Designing a minibinder for a SEL1-like repeat protein from Neisseria bacilliformis

A tryptophan sits among arginines and a lysine on the largely helical face of this target, a SEL1-like repeat protein from Neisseria bacilliformis. An 87-residue minibinder meets that face with its second and third helices.

Target sequence: MNANEETYFTTWSAFDSGRHRSAFRLAARGAGTDNIPCCGLLGFFYDTGYGTRRDAAKALMWYKKEWRFAPRGGLCCNIASLLAAQGNARQAVYRWRLAVRRFQDGDAALELADFFTATPPAAARRNPPPHLVCRRLRPHHRSRARNSRTPVGTEPIKDNP

Starting binder: MSLFEKIKENFKEMKKVELELLKEGLPKKAKELEELRNDFEEEFEFYEETAKKRGFSEELQENLKKEYEDFKEEAQEILKEAKEELK

Predicted starting complex, target first:
């Protein structure tokens, strides 16, 4: 396991143990050295306020950095929710559509439907980054997001193949 | 024409379309198109800078191509909506 992967897993371990300030500092260190998965984690921590004061602008910046190198559906949803909260409705719809079209993200479809029906947005819902960053082999200790009905508050259960 | 040059030409054409929408009395649609273009220009500048500094990997090229195609589709949706409003 390389140093970037080790930092990412250590950050998640700290977060899962409730050590949110430590997790934030580890993610910030990793993001500062171009650990791309840590960029998404740092965005998630700024977005939710875990271990730091919430900062939507920084959250968006760090999510976009991960997007450019490793796009995924949960990232689209998180970006869309931030854009919607800023009043950027067209860009939010665009990002939700991307999540549906390119990643078959069922949560994005629900969020988009809520947005169009003038229901108060589910903007509080955020998709944590996956605990596994390598996808060359079957993840050995990955939680099955869709099949797990015992959610831990930080487990990604949003994969909807 | 390179992918970077093609995208830059598209930005020039979109700016002309944005002005046409303003002339047609559709300032909200012109603003939606401008904001979409500005967001993608930010992404495009990042890809351009990264290619200059680190090289333009096949994976990064594919990501830009996909994002460009999605950007064009959304721009076309805005234009379809503008056309309906002129009816």
């Amino acid at each position: 396991m390389n140093a970037n992967e080790e930092t990412y897993f250590t950050t998640w371990s700290a977060f899962d143990s409730g050590r949110h300030r430590s997790a934030f500092r580890l993610a910030a260190r990793g993001a500062g050295t171009d650990n791309i998965p840590c960029c998404g984690l740092l965005g998630f921590f700024y977005d939710t306020g875990y271990g730091t004061r919430r900062d939507a602008a920084k959250a968006l910046m760090w999510y976009k950095k991960e997007w450019r190198f490793a796009p995924r559906g949960g990232l689209c949803c998180n970006i869309a929710s931030l854009l919607a909260a800023q009043g950027n409705a067209r860009q939010a719809v665009y990002r939700w559509r991307l999540a549906v079209r390119r990643f078959q993200d069922g949560d994005a479809a629900l969020e988009l439907a809520d947005f169009f029906t003038a229901t108060p947005p589910a903007a509080a819902r955020r998709n944590p980054p996956p605990h596994l960053v390598c996808r060359r082999l079957r993840p050995h200790h990955r939680s099955r997001a869709r099949n797990s009905r015992t959610p831990v508050g930080t487990e990604p259960i949003k994969d909807n193949p | 024409m390179s992918l970077f040059e093609k995208i830059k030409e598209n930005f020039k054409e979109m700016k002309k379309v944005e002005l046409e929408l303003l002339k047609e009395g559709l300032p909200k649609k012109a603003k939606e198109l401008e904001e979409l273009r500005n967001d993608f220009e930010e992404e495009f500048e990042f890809y351009e800078e990264t290619a200059k500094k680190r090289g333009f990997s096949e994976e990064l090229q594919e990501n830009l191509k996909k994002e460009y195609e999605d950007f064009k589709e959304e721009a076309q949706e805005i234009l379809k909506e503008a056309k309906e409003e002129l009816k």

All structures and binding effects here are computed, not measured. Each variant mutates the reference, meaning the best binder so far, which stays in place unless a replacement is named.

1. Problem: Binder Tyr47, in helix 2, only grazes target Arg68. Does Y47Q make a better or a worse binder? Solution: A worse one, by prediction. No reliable pose emerges. So light a contact hardly explains this, though the ring may support neighbouring side chains.

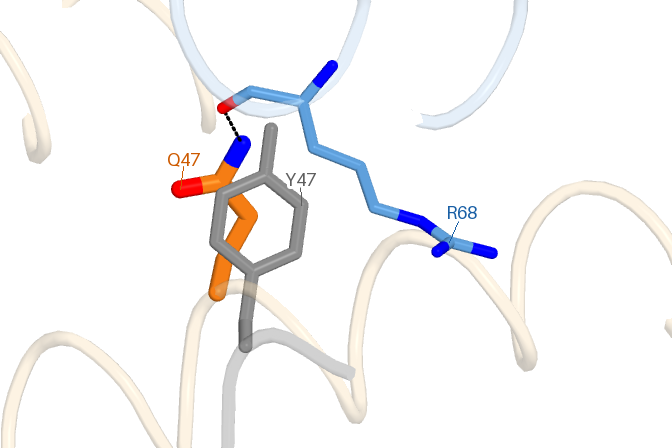
Y47Q beside target Arg68, with the old side chain gray, the new one orange and target residues blue. The close-ups each come from a single predicted structure, whose polar contacts are dashed; the discussion ignores those that don't recur across predictions.

2. Problem: Binder Glu73, in helix 3, forms a salt bridge with target Arg101. How does E73K compare with the reference? Solution: It probably matches it. Lysine puts a positive charge near Arg101, but may be flexible enough to limit the repulsion.

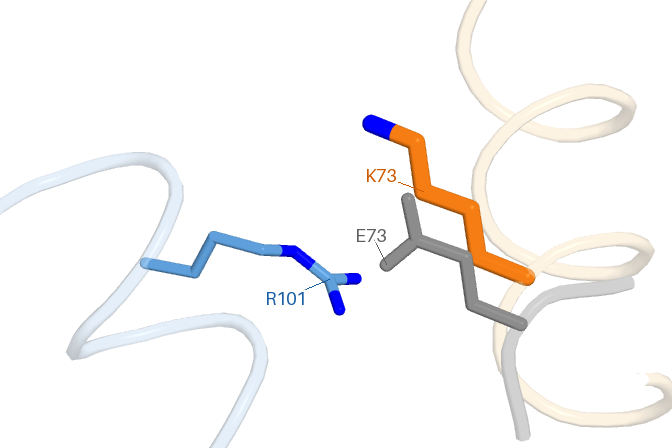
E73K beside target Arg101.

3. Problem: Binder Asp70, in helix 3, rests against target Tyr94 and Leu98 and pairs with Arg101 and Arg102. With D70N, does predicted binding go up, down or stay flat? Solution: Down, with no dependable pose. Asparagine is similar in shape but neutral, suggesting that the charge matters.

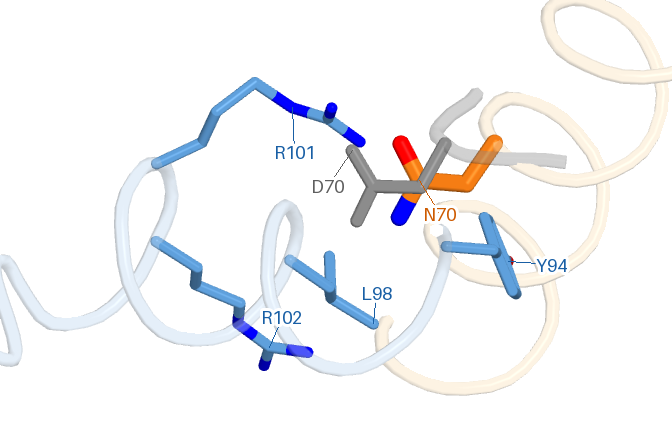
D70N with target Tyr94, Leu98, Arg101 and Arg102.

4. Problem: Binder Gln76, in helix 3, makes no lasting target contact. How is binding affected by Q76E? Solution: Hardly at all, in the model. Glutamate also finds no partner, which presumably leaves its charge unused. Binder Leu60 loses contact with target Phe69 at no evident cost.

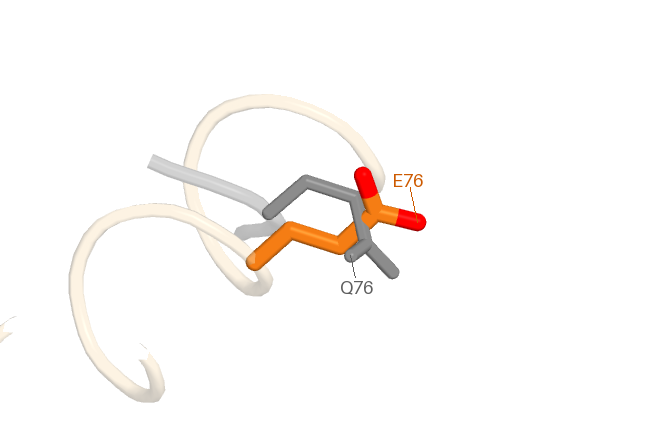
Q76E, with no target residue close enough to draw.

5. Problem: Binder Asn63, in helix 3, hydrogen-bonds to the backbone of target Arg68. What is the likely effect of N63Y? Solution: Likely a loss in binding. The complex cannot be placed with confidence, perhaps because tyrosine is too bulky for a spot so near the target's backbone.

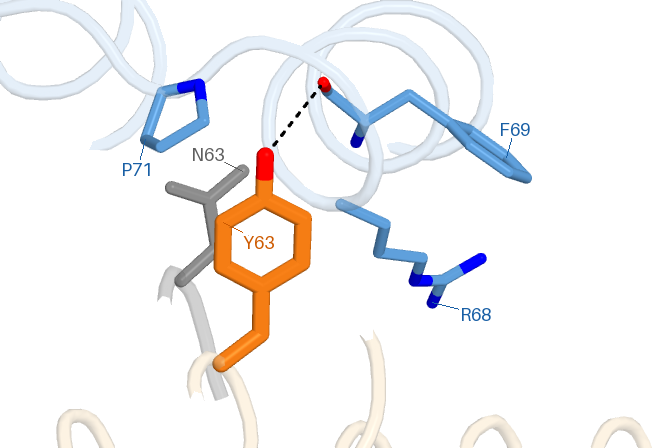
N63Y with target Arg68, Phe69 and Pro71.

6. Problem: Binder Leu36, in helix 2, lies against target Tyr94. Is L36K a stronger binder than the reference? Solution: No, it is predicted to be far weaker, and its pose is uncertain. Lysine probably spoils a hydrophobic contact while bringing positive charge to an already positive surface.

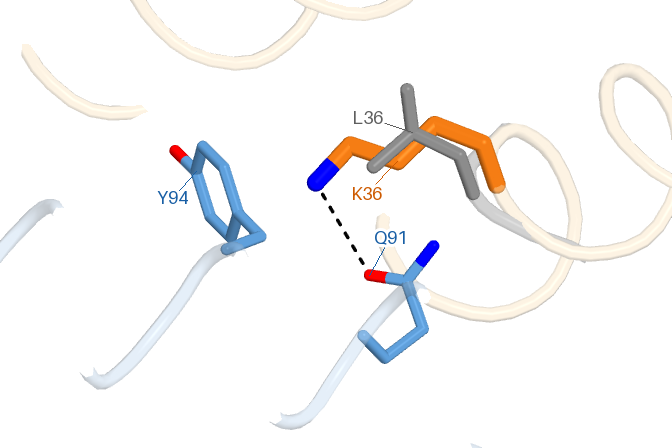
L36K with target Gln91 and Tyr94.

7. Problem: Binder Glu35, in helix 2, brushes target Asn88 and Gln91. Does E35K improve or worsen the binder? Solution: It is predicted to worsen it greatly, leaving no trustworthy pose. Those faint contacts explain little, but repulsion from the positive site is plausible.

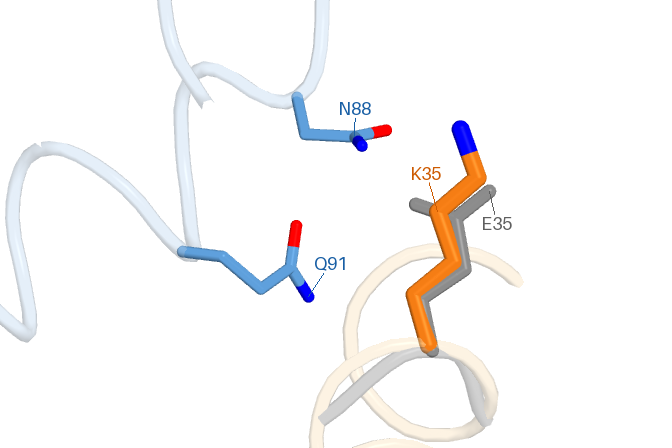
E35K, overlaid on the earlier design's pose, with target Asn88 and Gln91.

8. Problem: Binder Glu43, in helix 2, leans on target Arg68 and forms a salt bridge with it. How does E43Q compare with the reference? Solution: It probably outperforms it by a wide margin, and becomes the new reference. Gln43 hydrogen-bonds to target Arg68 and nestles against both it and Lys64, while binder Phe46 leaves target Phe69. The amide may fit better, though the contacts do not fully explain the gain.

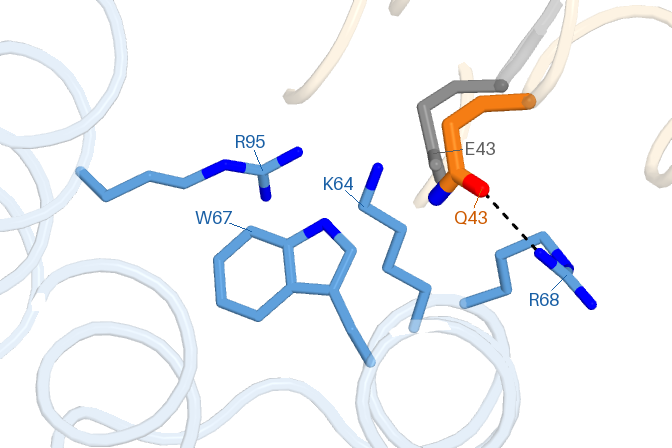
E43Q with target Lys64, Trp67, Arg68 and Arg95.

9. Problem: In helix 3, binder Glu67 hydrogen-bonds to target Trp67, and binder Glu77 skims target Arg90. Do E67G and E77Q together send predicted binding up, down or leave it flat? Solution: Flat. Gly67 has no steady partner, and Gln77 still skims Arg90. Binder Gln43 loses its Lys64 contact and Arg68 hydrogen bond, but binder Glu42 pairs with target Arg68 and Phe46 meets target Lys65 and Phe69. These shifts may cancel out.

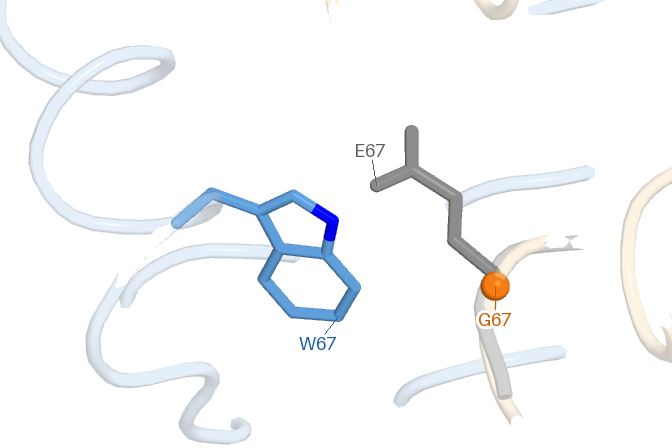
E67G beside target Trp67.

10. Problem: Binder Glu67 retains its hydrogen bond to target Trp67. How is binding affected by E67N? Solution: Positively, in the model, and this variant becomes the reference. Asn67 sits against Trp67 and hydrogen-bonds to target Arg102, so the shorter amide seems to suit the space between them. Binder Gln43 trades its Lys64 contact and Arg68 hydrogen bond for a bond to target Trp67. Binder Glu42 gains target Arg68, and Phe46 regains target Phe69.

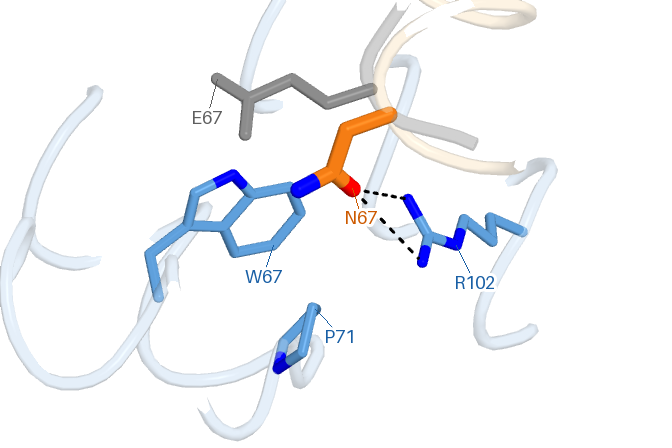
E67N with target Trp67, Pro71 and Arg102.

11. Problem: Binder Glu59, in helix 3, just reaches target Phe69. What is the likely effect of E59T? Solution: Likely a loss in binding. Threonine touches Phe69 just as lightly, and binder Ile78 gains contact with target Arg90, so contacts offer no explanation. Lost negative charge or threonine's poorer helix propensity may contribute.

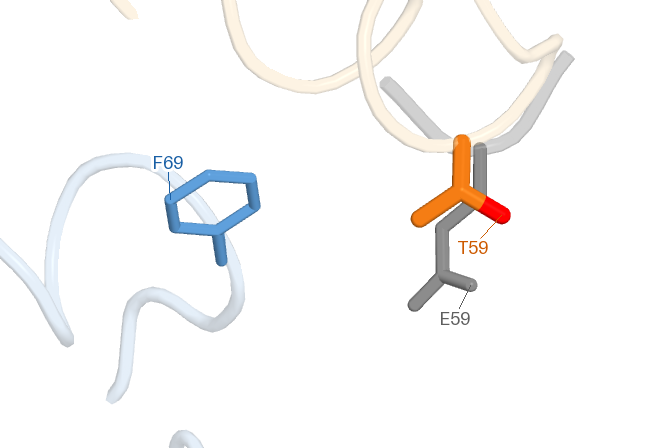
E59T beside target Phe69.

12. Problem: Binder Tyr47 now lies along target Arg68 and hydrogen-bonds to its backbone. Is Y47Q stronger than this reference? Solution: No, it is computed to be much weaker. Glutamine keeps the hydrogen bond but loses the packing, and binder Arg54 parts from target Asp34. The ring's broad surface appears to matter.

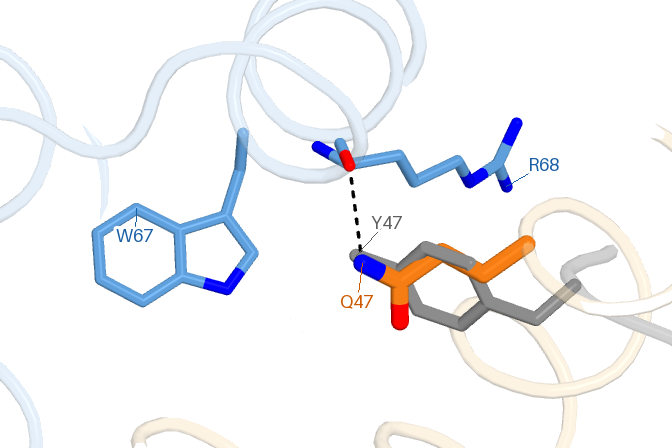
Y47Q with target Trp67 and Arg68.

13. Problem: Binder Asp70 touches target Leu98 and forms salt bridges with Arg101 and Arg102. Does D70E make a better or a worse binder? Solution: A far worse one, by prediction. Glutamate keeps Leu98 and Arg102 but misses Arg101, and binder Leu60 leaves target Phe69. Length apparently matters here as well as charge.

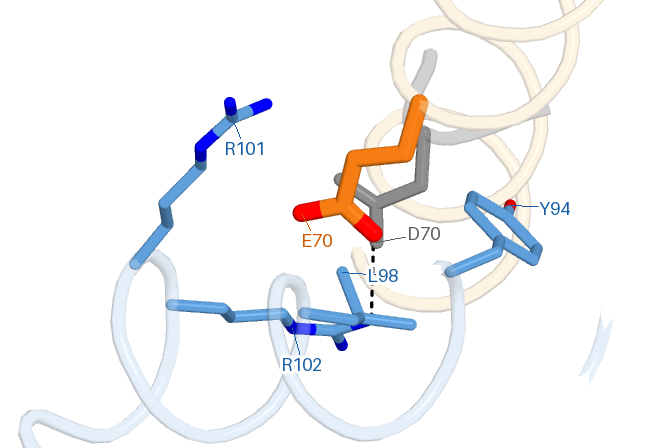
D70E with target Tyr94, Leu98, Arg101 and Arg102.

14. Problem: Binder Gln43 hydrogen-bonds to target Trp67, while binder Glu74, in helix 3, pairs with target Arg90 and rests on Tyr94. How does Q43F with E74I compare with the reference? Solution: It probably underperforms badly, and no clear pose forms. Both mutations replace polar groups with hydrophobic ones, which may suit this charged surface poorly, but neither can be blamed individually.

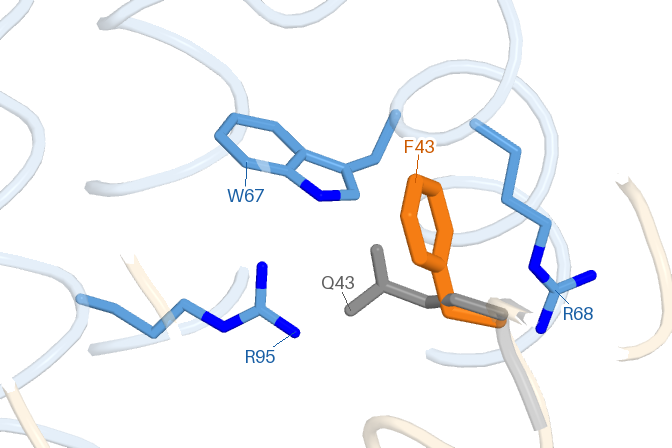
Q43F, overlaid on the earlier design's pose, with target Trp67, Arg68 and Arg95.

15. Problem: Binder Asp39, in helix 2, pairs with target Lys64 and Arg95, and binder Glu74 contacts target Arg90 and Tyr94. With D39W and E74D, is predicted binding up, down or flat? Solution: Sharply down. Trp39 presses on target Lys64 and Ile79 but forms no salt bridge. Asp74 keeps Tyr94 and exchanges Arg90 for target Arg95 and Arg101. Binder Leu36 loses Tyr94 and Gln43 loses target Trp67, while binder Glu77 and Ile78 find new partners. The helices seem to have shifted, and either mutation could be responsible.

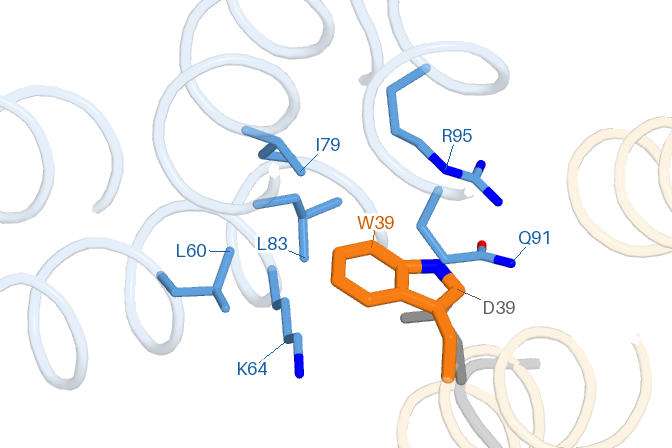
D39W with nearby target residues, including Lys64, Ile79 and Arg95.

16. Problem: Binder Tyr47 still lies on target Arg68 and bonds to its backbone. How is binding affected by Y47I? Solution: Very negatively, in the model, with no settled pose. Isoleucine lacks both ring and hydroxyl, so hydrophobicity alone seems insufficient.

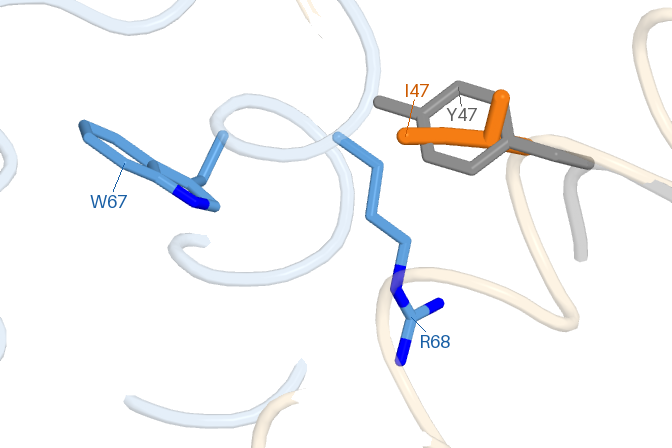
Y47I with target Trp67 and Arg68.

17. Problem: Binder Gln43 hydrogen-bonds to target Trp67, and binder Lys66, in helix 3, lies against target Arg102. What is the likely effect of Q43D with K66R? Solution: Likely a gain in binding, and both are kept. Asp43 gives up the Trp67 bond to contact target Arg68 and form a salt bridge with it. Arg66 stays against Arg102 despite their like charges. A shorter acid may fit better than the original glutamate, or the arginines may stack, but the two mutations' effects cannot be separated.

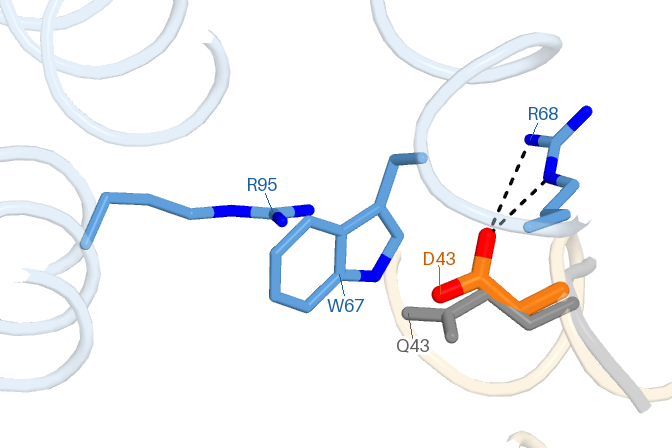
Q43D with target Trp67, Arg68 and Arg95.

This last variant is the best overall. It differs from the start by E43D, K66R and E67N, has a confidently modelled interface, and is predicted to bind far better.

Final binder: MSLFEKIKENFKEMKKVELELLKEGLPKKAKELEELRNDFEEDFEFYEETAKKRGFSEELQENLKRNYEDFKEEAQEILKEAKEELK

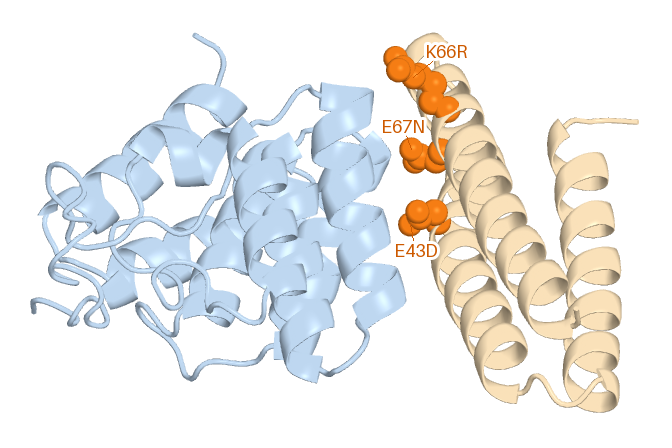
The final complex, with the target pale blue, the binder pale orange and the side chains that differ from the start as orange spheres.

The predictions favor a binder that meets this positive surface with well-placed acids. Binder Asp70 needs both its charge and its short reach to engage target Arg101 and Arg102. Binder Asp39 facing target Lys64 and Arg95, and Glu74 facing target Arg90, look worth keeping, though they were changed only in double variants. Glutamate is also preferred at binder positions 35 and 59.

Around target Trp67 and Arg68, the predictions favor compact polar side chains on the binder: Asn63, Asn67, and either glutamine at 43 or aspartate there alongside Arg66. Binder Tyr47 supplies a ring against target Arg68, and Leu36 a hydrophobic contact with target Tyr94. Positions 73 and 76 tolerate the changes tried. The predictions argue against lysine at 35 or 36, a bulky ring at 63, losing the ring at 47, and neutralizing or lengthening Asp70.